# Swaps in a nanobody against SecB

The target was the preprotein translocase subunit SecB from the Terrabacteria group. The site combined an exposed strand with a largely hydrophobic patch of helices and loops.

Target sequence: MDKSKQPGIRFDGIILAEENFWRDYSIPKDSKIDLHFSAENHIEGKKATVEVTSYLRLIYEEKEVLKLESKFVGFFSEIEGQENMNIEDYIKNNSVALIFPYIREHIHMITAKSGIKPIMLPPINLRAMLNTEKDKPVVK

Starting nanobody: QLQLVESGGGLVQAGGSMRLSCAASRNYVFFPMGWHRQAPGKQRELVAKILEDLTEYADSVKGRFTISRDNTKNTVYLQMNSLKVEDTAVYYCAAWSLYSDKRYWGQGTQVTVSS

Predicted structure:
Amino acid sequence: MDKSKQPGIRFDGIILAEENFWRDYSIPKDSKIDLHFSAENHIEGKKATVEVTSYLRLIYEEKEVLKLESKFVGFFSEIEGQENMNIEDYIKNNSVALIFPYIREHIHMITAKSGIKPIMLPPINLRAMLNTEKDKPVVK
Amino acid sequence: QLQLVESGGGLVQAGGSMRLSCAASRNYVFFPMGWHRQAPGKQRELVAKILEDLTEYADSVKGRFTISRDNTKNTVYLQMNSLKVEDTAVYYCAAWSLYSDKRYWGQGTQVTVSS
């Protein structure tokens, strides 16, 4: 695949399309973070939209004490005269990583504004993430 | 709330093959999933794990087991080939949040390998 032609996909913009936020007035500092992401791609011809939703919760003693759910939508298109690869393959491999920094900034800003210790998501490192201690057996 | 449902376990003769499936109730991305197993009298141990296109395996199953993920079905598979009697265990599907201590477990499925 000709790499000089792969950047023939333009990231046209991004919007925050939906958001649900609430918090308890009291959030214990030993509350646990529960954070997940989902993605959905829609491709039509030479254009694509990618929806990435973050699901952040803080949990204290099995109860939710903060919720922030935010849907971001990225828009992508093939550049005339430069397209030499399937936009579907480009979106599959690249789009979520392009949207993630906006989600990271948003979570940091909203948690800071809401009066808790701000949550700063680290850069994505898939190999490090796969090798976390969370895969060890839980010993009571 | 994420739910994990295993299927595909049962009885198989040594040398045989079996595929386990784990259906997730949500299509999460950047979401490590995997399989653990617990044989009678032993601690639960990791068998295989997957995050995006990265996979890792316990040494005891390398070359025999393959973990895979079908994001269109929110399902993770464990293909088990060349099964041995020591592979007999309850197999659990598991998932982890990258940014929390939260773990999600299925209820388990029994795999029994007879000689």

Every structure and binding effect described here was computed, not measured. Residues are numbered sequentially along each chain, not by an antibody scheme. Each step made swaps in the binder, working from the best design so far.

## Step 1: I50F/E56S

In CDR2, Ile50 grazed target Leu130 and Glu56 rested against it. The thing to know about I50F/E56S is that it weakened the predicted interaction, so it was dropped. No reliable pose emerged to show which swap was responsible.

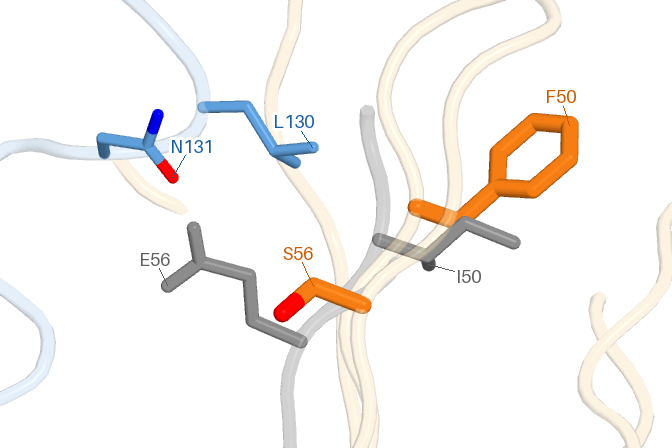
I50F/E56S near target Leu130 and Asn131, with old side chains gray, new ones orange and target residues blue. Here and below, any dashes link polar atoms that lie close in one sampled model; the text counts only contacts that most of the models share.

## Step 2: L54G/Y104S

CDR2 Leu54 lay against target Leu126 and Arg127, and CDR3 Tyr104 against target His36. Computationally, the binder carrying L54G/Y104S bound far less favorably than the best design so far. Its placement was uncertain, but shrinking both side chains plausibly removed packing on both parts of the site.

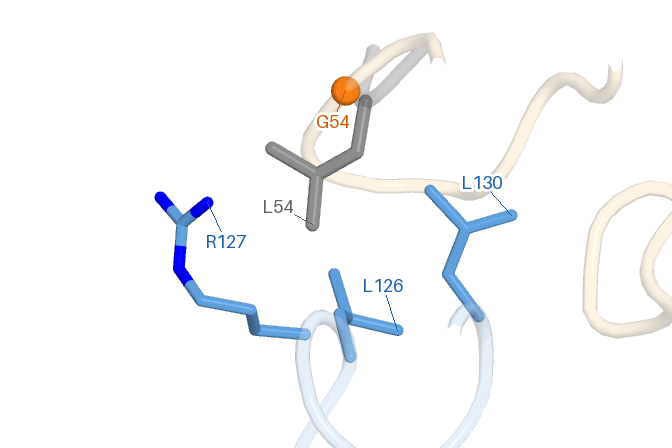
L54G, with the variant laid onto the earlier pose, near target Leu126, Arg127 and Leu130.

## Step 3: S97D/S100Y

In CDR3, Ser97 hydrogen-bonded to the backbone of target Leu35, and the backbone of Ser100 to target Lys134. The predicted outcome for S97D/S100Y was a large loss of affinity. The complex could not be modelled confidently. Added charge or bulk may have fitted poorly so near the target's backbone.

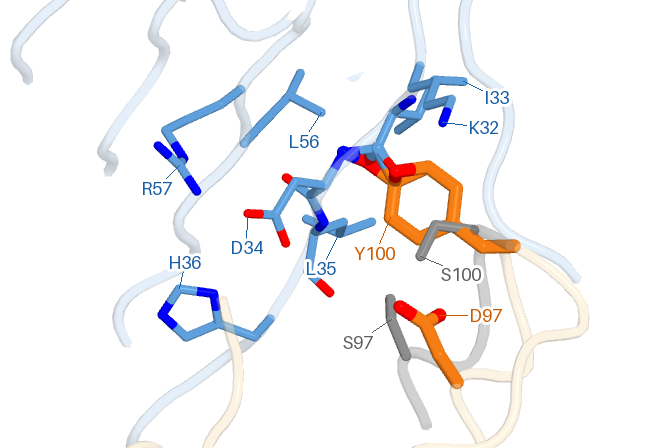
S97D/S100Y beside the target strand from Lys32 to His36.

## Step 4: F31P

CDR1 Phe31 leaned on target His36. The F31P variant was predicted to be a worse binder than the best design so far. It yielded no dependable pose. Proline lacks both an aromatic ring and a backbone NH, and may have distorted the loop.

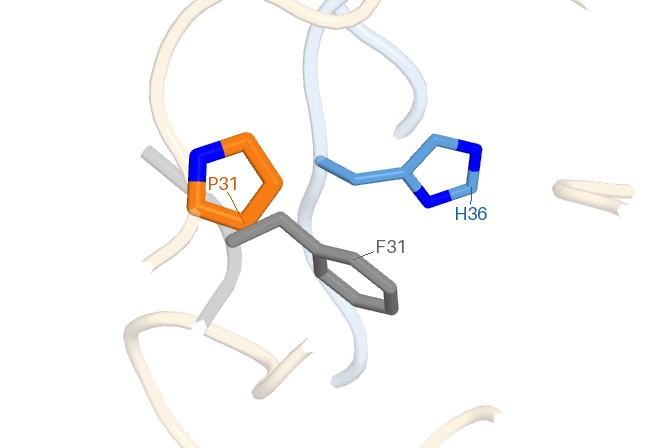
F31P beside target His36.

## Step 5: F30L

CDR1 Phe30 sat among target Val96, Ile124 and Leu126. Introducing F30L raised the predicted affinity, and the swap was carried forward. Leu30 kept target Val96 and Ile124 and exchanged Leu126 for Phe100, although binder Asp101 lost its salt bridge to target Lys32. The smaller, branched side chain probably fitted this hydrophobic patch better.

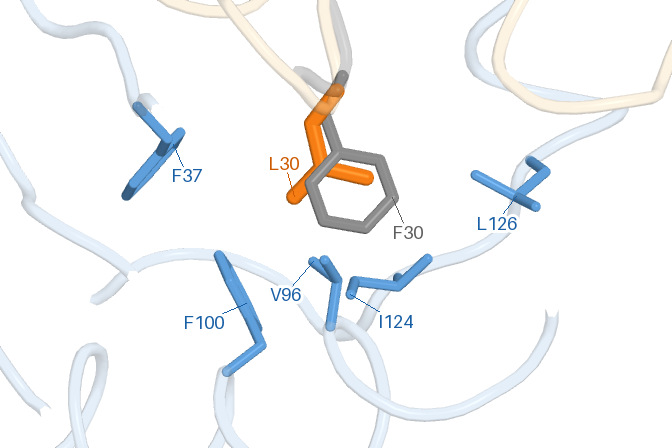
F30L among target Phe37, Val96, Phe100, Ile124 and Leu126.

## Step 6: R26W/Y28L

In CDR1, Arg26 had no lasting target contact, while Tyr28 touched and hydrogen-bonded to target His36. With R26W/Y28L, the binder's modelled grip loosened greatly. Trp26 reached target His36, but Leu28 only brushed target Phe37, and several contacts with the target's Lys134–Lys136 stretch disappeared. Tryptophan packing apparently could not replace what was lost.

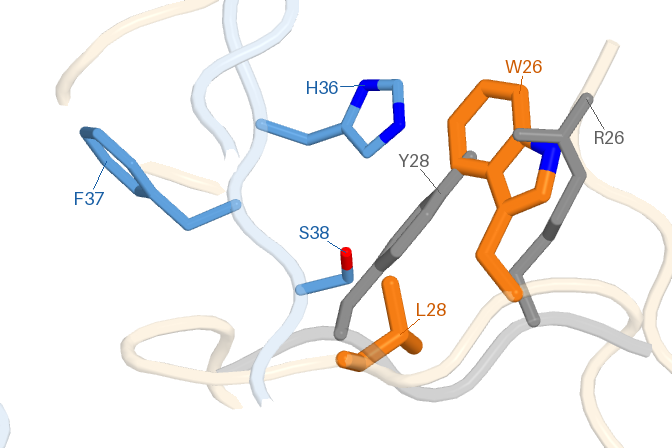
R26W/Y28L near target His36, Phe37 and Ser38.

## Step 7: R26Q/L54W

Binder Arg26 lacked a steady partner, and Leu54 covered target Leu126 and Arg127. R26Q/L54W weakened the predicted interaction. Gln26 hydrogen-bonded to target Ser38 and Tyr55, but Trp54 retained only target Arg127, and packing against target Lys134 and Asp135 diminished. These losses may have outweighed the new bonds.

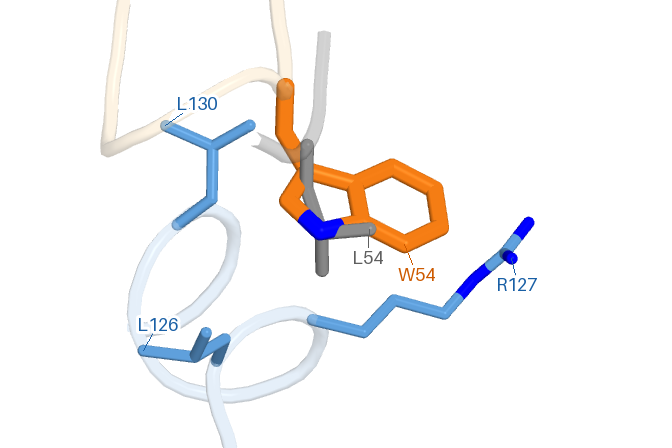
L54W near target Leu126, Arg127 and Leu130.

## Step 8: E52F

CDR2 Glu52 touched target Leu126. Computationally, the binder carrying E52F bound less favorably than the best design so far. Phe52 kept that contact and added target Val96, so the contacts did not explain the decline.

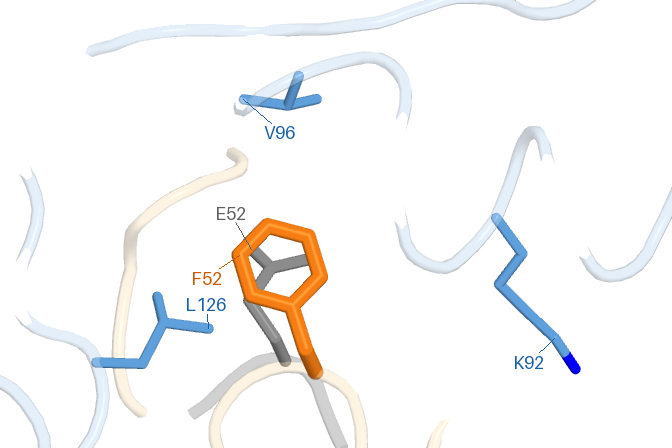
E52F near target Lys92, Val96 and Leu126.

## Step 9: K49M/I50L

CDR2 Lys49 lay against target Leu130 and Asp135, hydrogen-bonding to the former's backbone and forming a salt bridge with the latter. Binder Ile50 skimmed the same leucine. For K49M/I50L, the prediction was a large loss of affinity. The pose shifted, leaving Met49 in faint contact with target Leu126 and Leu130 and Leu50 without a steady partner. Losing lysine's polar bonds was a likely cause, though neither swap was tested alone.

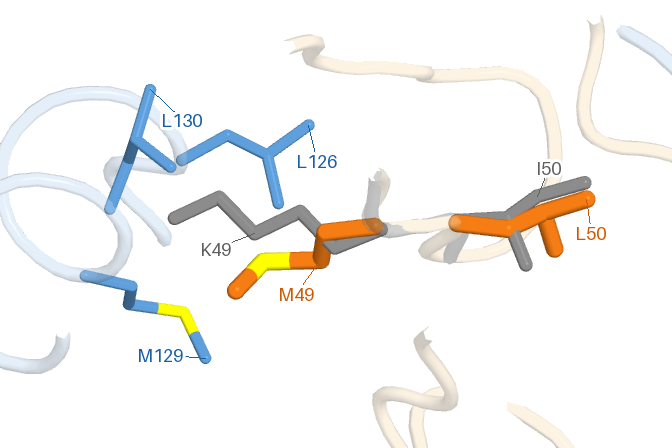
K49M/I50L, with the old binder laid onto the new pose, near target Leu126, Met129 and Leu130.

## Step 10: E56D

In the best design so far, Glu56 touched target Leu130, with a salt bridge to target Arg127 and a hydrogen bond to target Asn131. The E56D variant was predicted to be about as good a binder, and was not kept. The shorter Asp56 only grazed target Leu130 and Asn131, suggesting that glutamate's bonds added little.

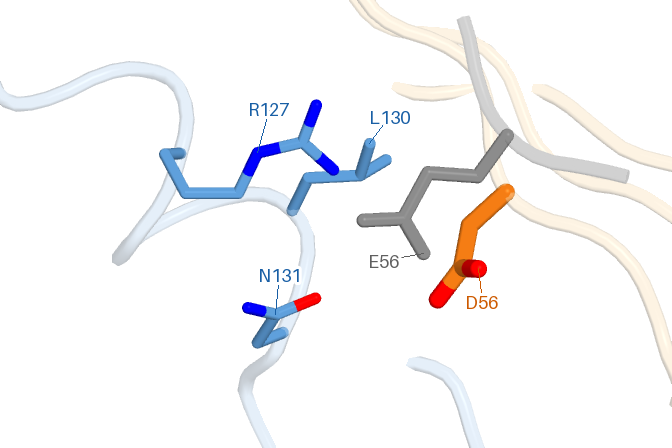
E56D near target Arg127, Leu130 and Asn131.

## Step 11: L98S/K102I

In CDR3, Leu98 met target Met129 and made a backbone hydrogen bond to target Lys134. Binder Lys102 formed a salt bridge with target Asp34, close to the like-charged target Arg57. Introducing L98S/K102I sharply lowered the predicted affinity. No trustworthy pose resulted. Losing hydrophobic packing and a salt bridge probably outweighed any relief of repulsion.

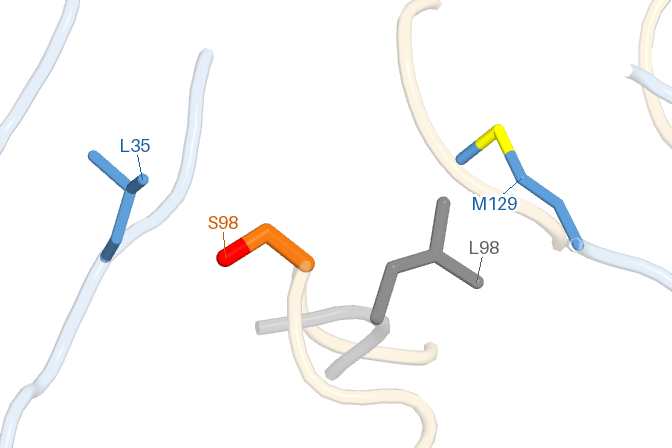
L98S near target Leu35 and Met129.

## Step 12: N27Y/Y99F

CDR1 Asn27 hydrogen-bonded to the backbone of target Ala39, and CDR3 Tyr99 nestled among target Leu35, Phe37, Leu121 and Pro122. N27Y/Y99F loosened the modelled grip. Tyr27 touched target Ala39 without that bond, while Phe99 gained target Phe100 and Met129 but lost Leu121. Binder Ser100 also lost its bond to target Lys134, so the cost may have lain in polar contacts.

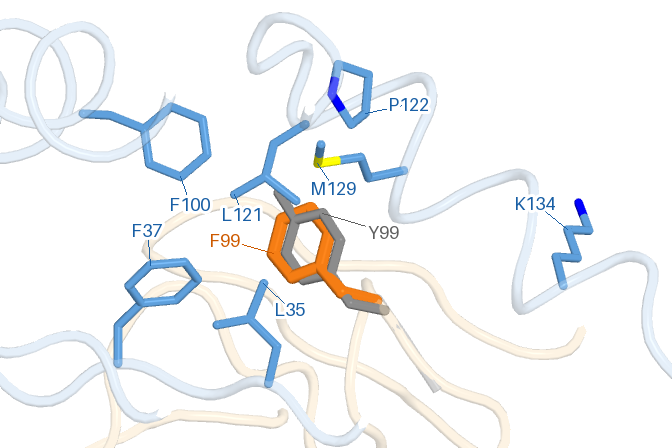
Y99F among target Leu35, Phe37, Phe100, Leu121, Pro122 and Met129.

## Step 13: E52F/E56V

Binder Glu52 met target Leu126, while binder Glu56 engaged target Arg127, Leu130 and Asn131. E52F/E56V weakened the computed interaction. Phe52 again added target Val96, Val56 kept only target Leu130, and binder Leu51 lost target Met129. Since E52F had also fared worse alone, it may have accounted for the decline.

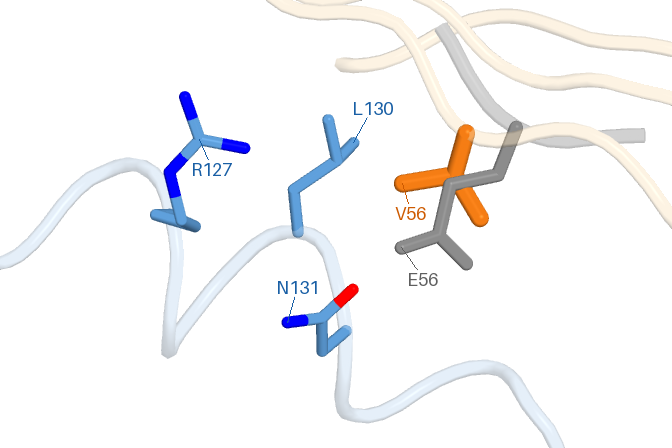
E56V near target Arg127, Leu130 and Asn131.

## Step 14: Y99F/K102I

Binder Tyr99 occupied the patch around target Leu35 and Pro122, and binder Lys102 paired with target Asp34. Computationally, Y99F/K102I bound far less favorably than the best design so far. Its pose was unresolved. Both variants containing K102I had now fallen steeply, which implicated the salt bridge without isolating it.

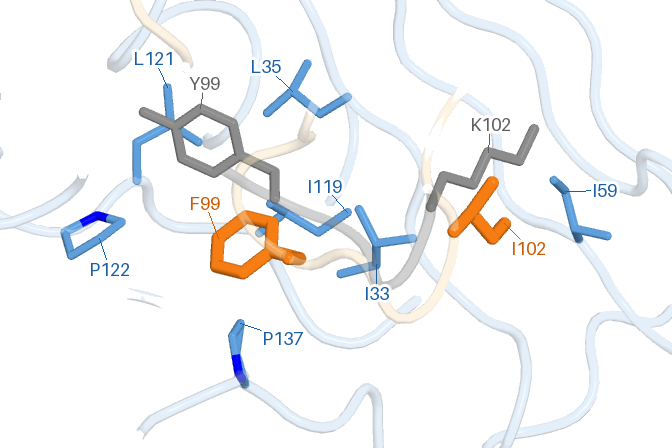
Y99F/K102I near target Ile33, Leu35, Leu121 and Pro122.

## Step 15: F31M/L98I

Binder Phe31 by now had no steady target contact, while Leu98 touched target Met129 and bonded through its backbone to target Lys134. The predicted outcome for F31M/L98I was a large gain of affinity, and both swaps were carried forward.

Met31 settled against target His36, and Ile98 against target Met129 and Thr132. Binder Leu2 also reached target His36, and binder Arg26 engaged target Ser38 and Tyr55, although binder Trp96 left target Lys134 and Asp135. Flexible methionine and β-branched isoleucine may together have seated the loops better, but their separate shares were unknown.

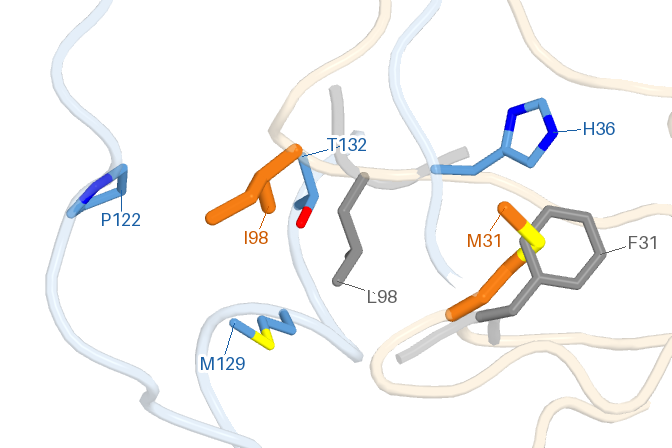
F31M/L98I near target His36, Pro122, Met129 and Thr132.

## Step 16: Y104D

Binder Tyr104 now lay against target Asp34 and hydrogen-bonded to it. The Y104D variant was predicted to be a worse binder than the best design so far. Asp104 made no lasting contact, and binder Leu2 and Arg26 lost their packing. Aspartate was probably too short and may have been repelled by target Asp34.

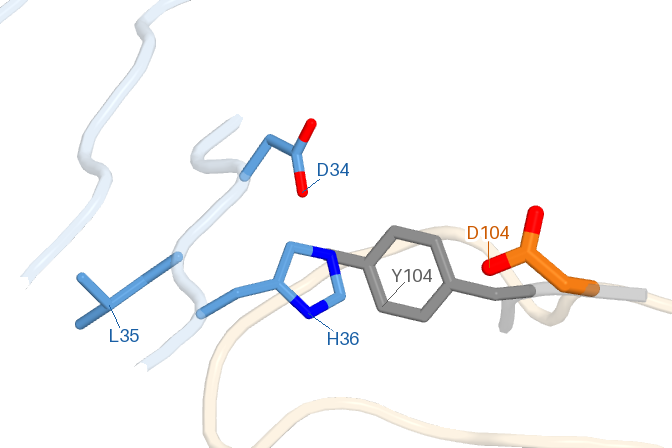
Y104D near target Asp34, Leu35 and His36.

## Step 17: E56S

Binder Glu56 at this point touched only target Leu130. Introducing E56S left the predicted affinity about the same, and it was not adopted. Ser56 scarcely reached that leucine, again suggesting a tolerant position. This pointed to I50F as the likelier liability in step 1, although the background differed.

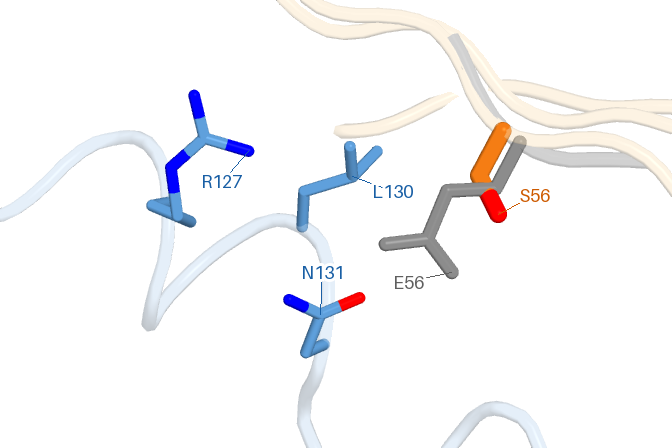
E56S near target Arg127, Leu130 and Asn131.

## The final design

The best design overall carried F30L/F31M/L98I. It was predicted to bind far better than the start, with a confidently modelled interface.

Final sequence: QLQLVESGGGLVQAGGSMRLSCAASRNYVLMPMGWHRQAPGKQRELVAKILEDLTEYADSVKGRFTISRDNTKNTVYLQMNSLKVEDTAVYYCAAWSIYSDKRYWGQGTQVTVSS

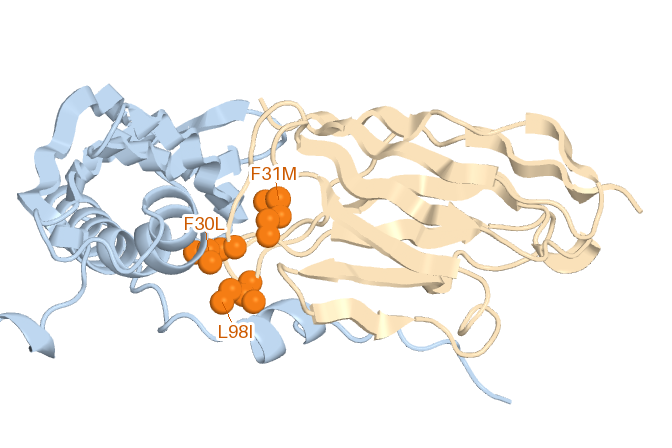
The final complex, with the target pale blue, the binder pale orange and the F30L/F31M/L98I side chains as orange spheres.

## What this target wants

On the hydrophobic patch, the predictions favored medium-sized aliphatic side chains. Binder Leu30 against target Val96, Phe100 and Ile124 was the clearest case. Binder Ile98 against target Met129 and Thr132 was favored together with binder Met31 at the strand's His36. Binder Leu51, Leu54 and Tyr99 supplied further packing.

Along the strand, the favored design paired the backbones of binder Asn27, Val29 and Asp101 with target Ala39, Phe37 and Ile33. It kept binder Tyr28 against target His36 and binder Tyr104 hydrogen-bonded to target Asp34. The predictions also favored keeping binder Lys49, Lys102, Ser97 and Ser100, though only on evidence from paired swaps. Binder position 56 tolerated smaller polar residues.

In the binder, the predictions argued against proline at 31, phenylalanine at 52 and aspartate at 104, and less directly against new aromatics at 26, 27, 50, 54 and 100. Fit appeared to matter more than added bulk.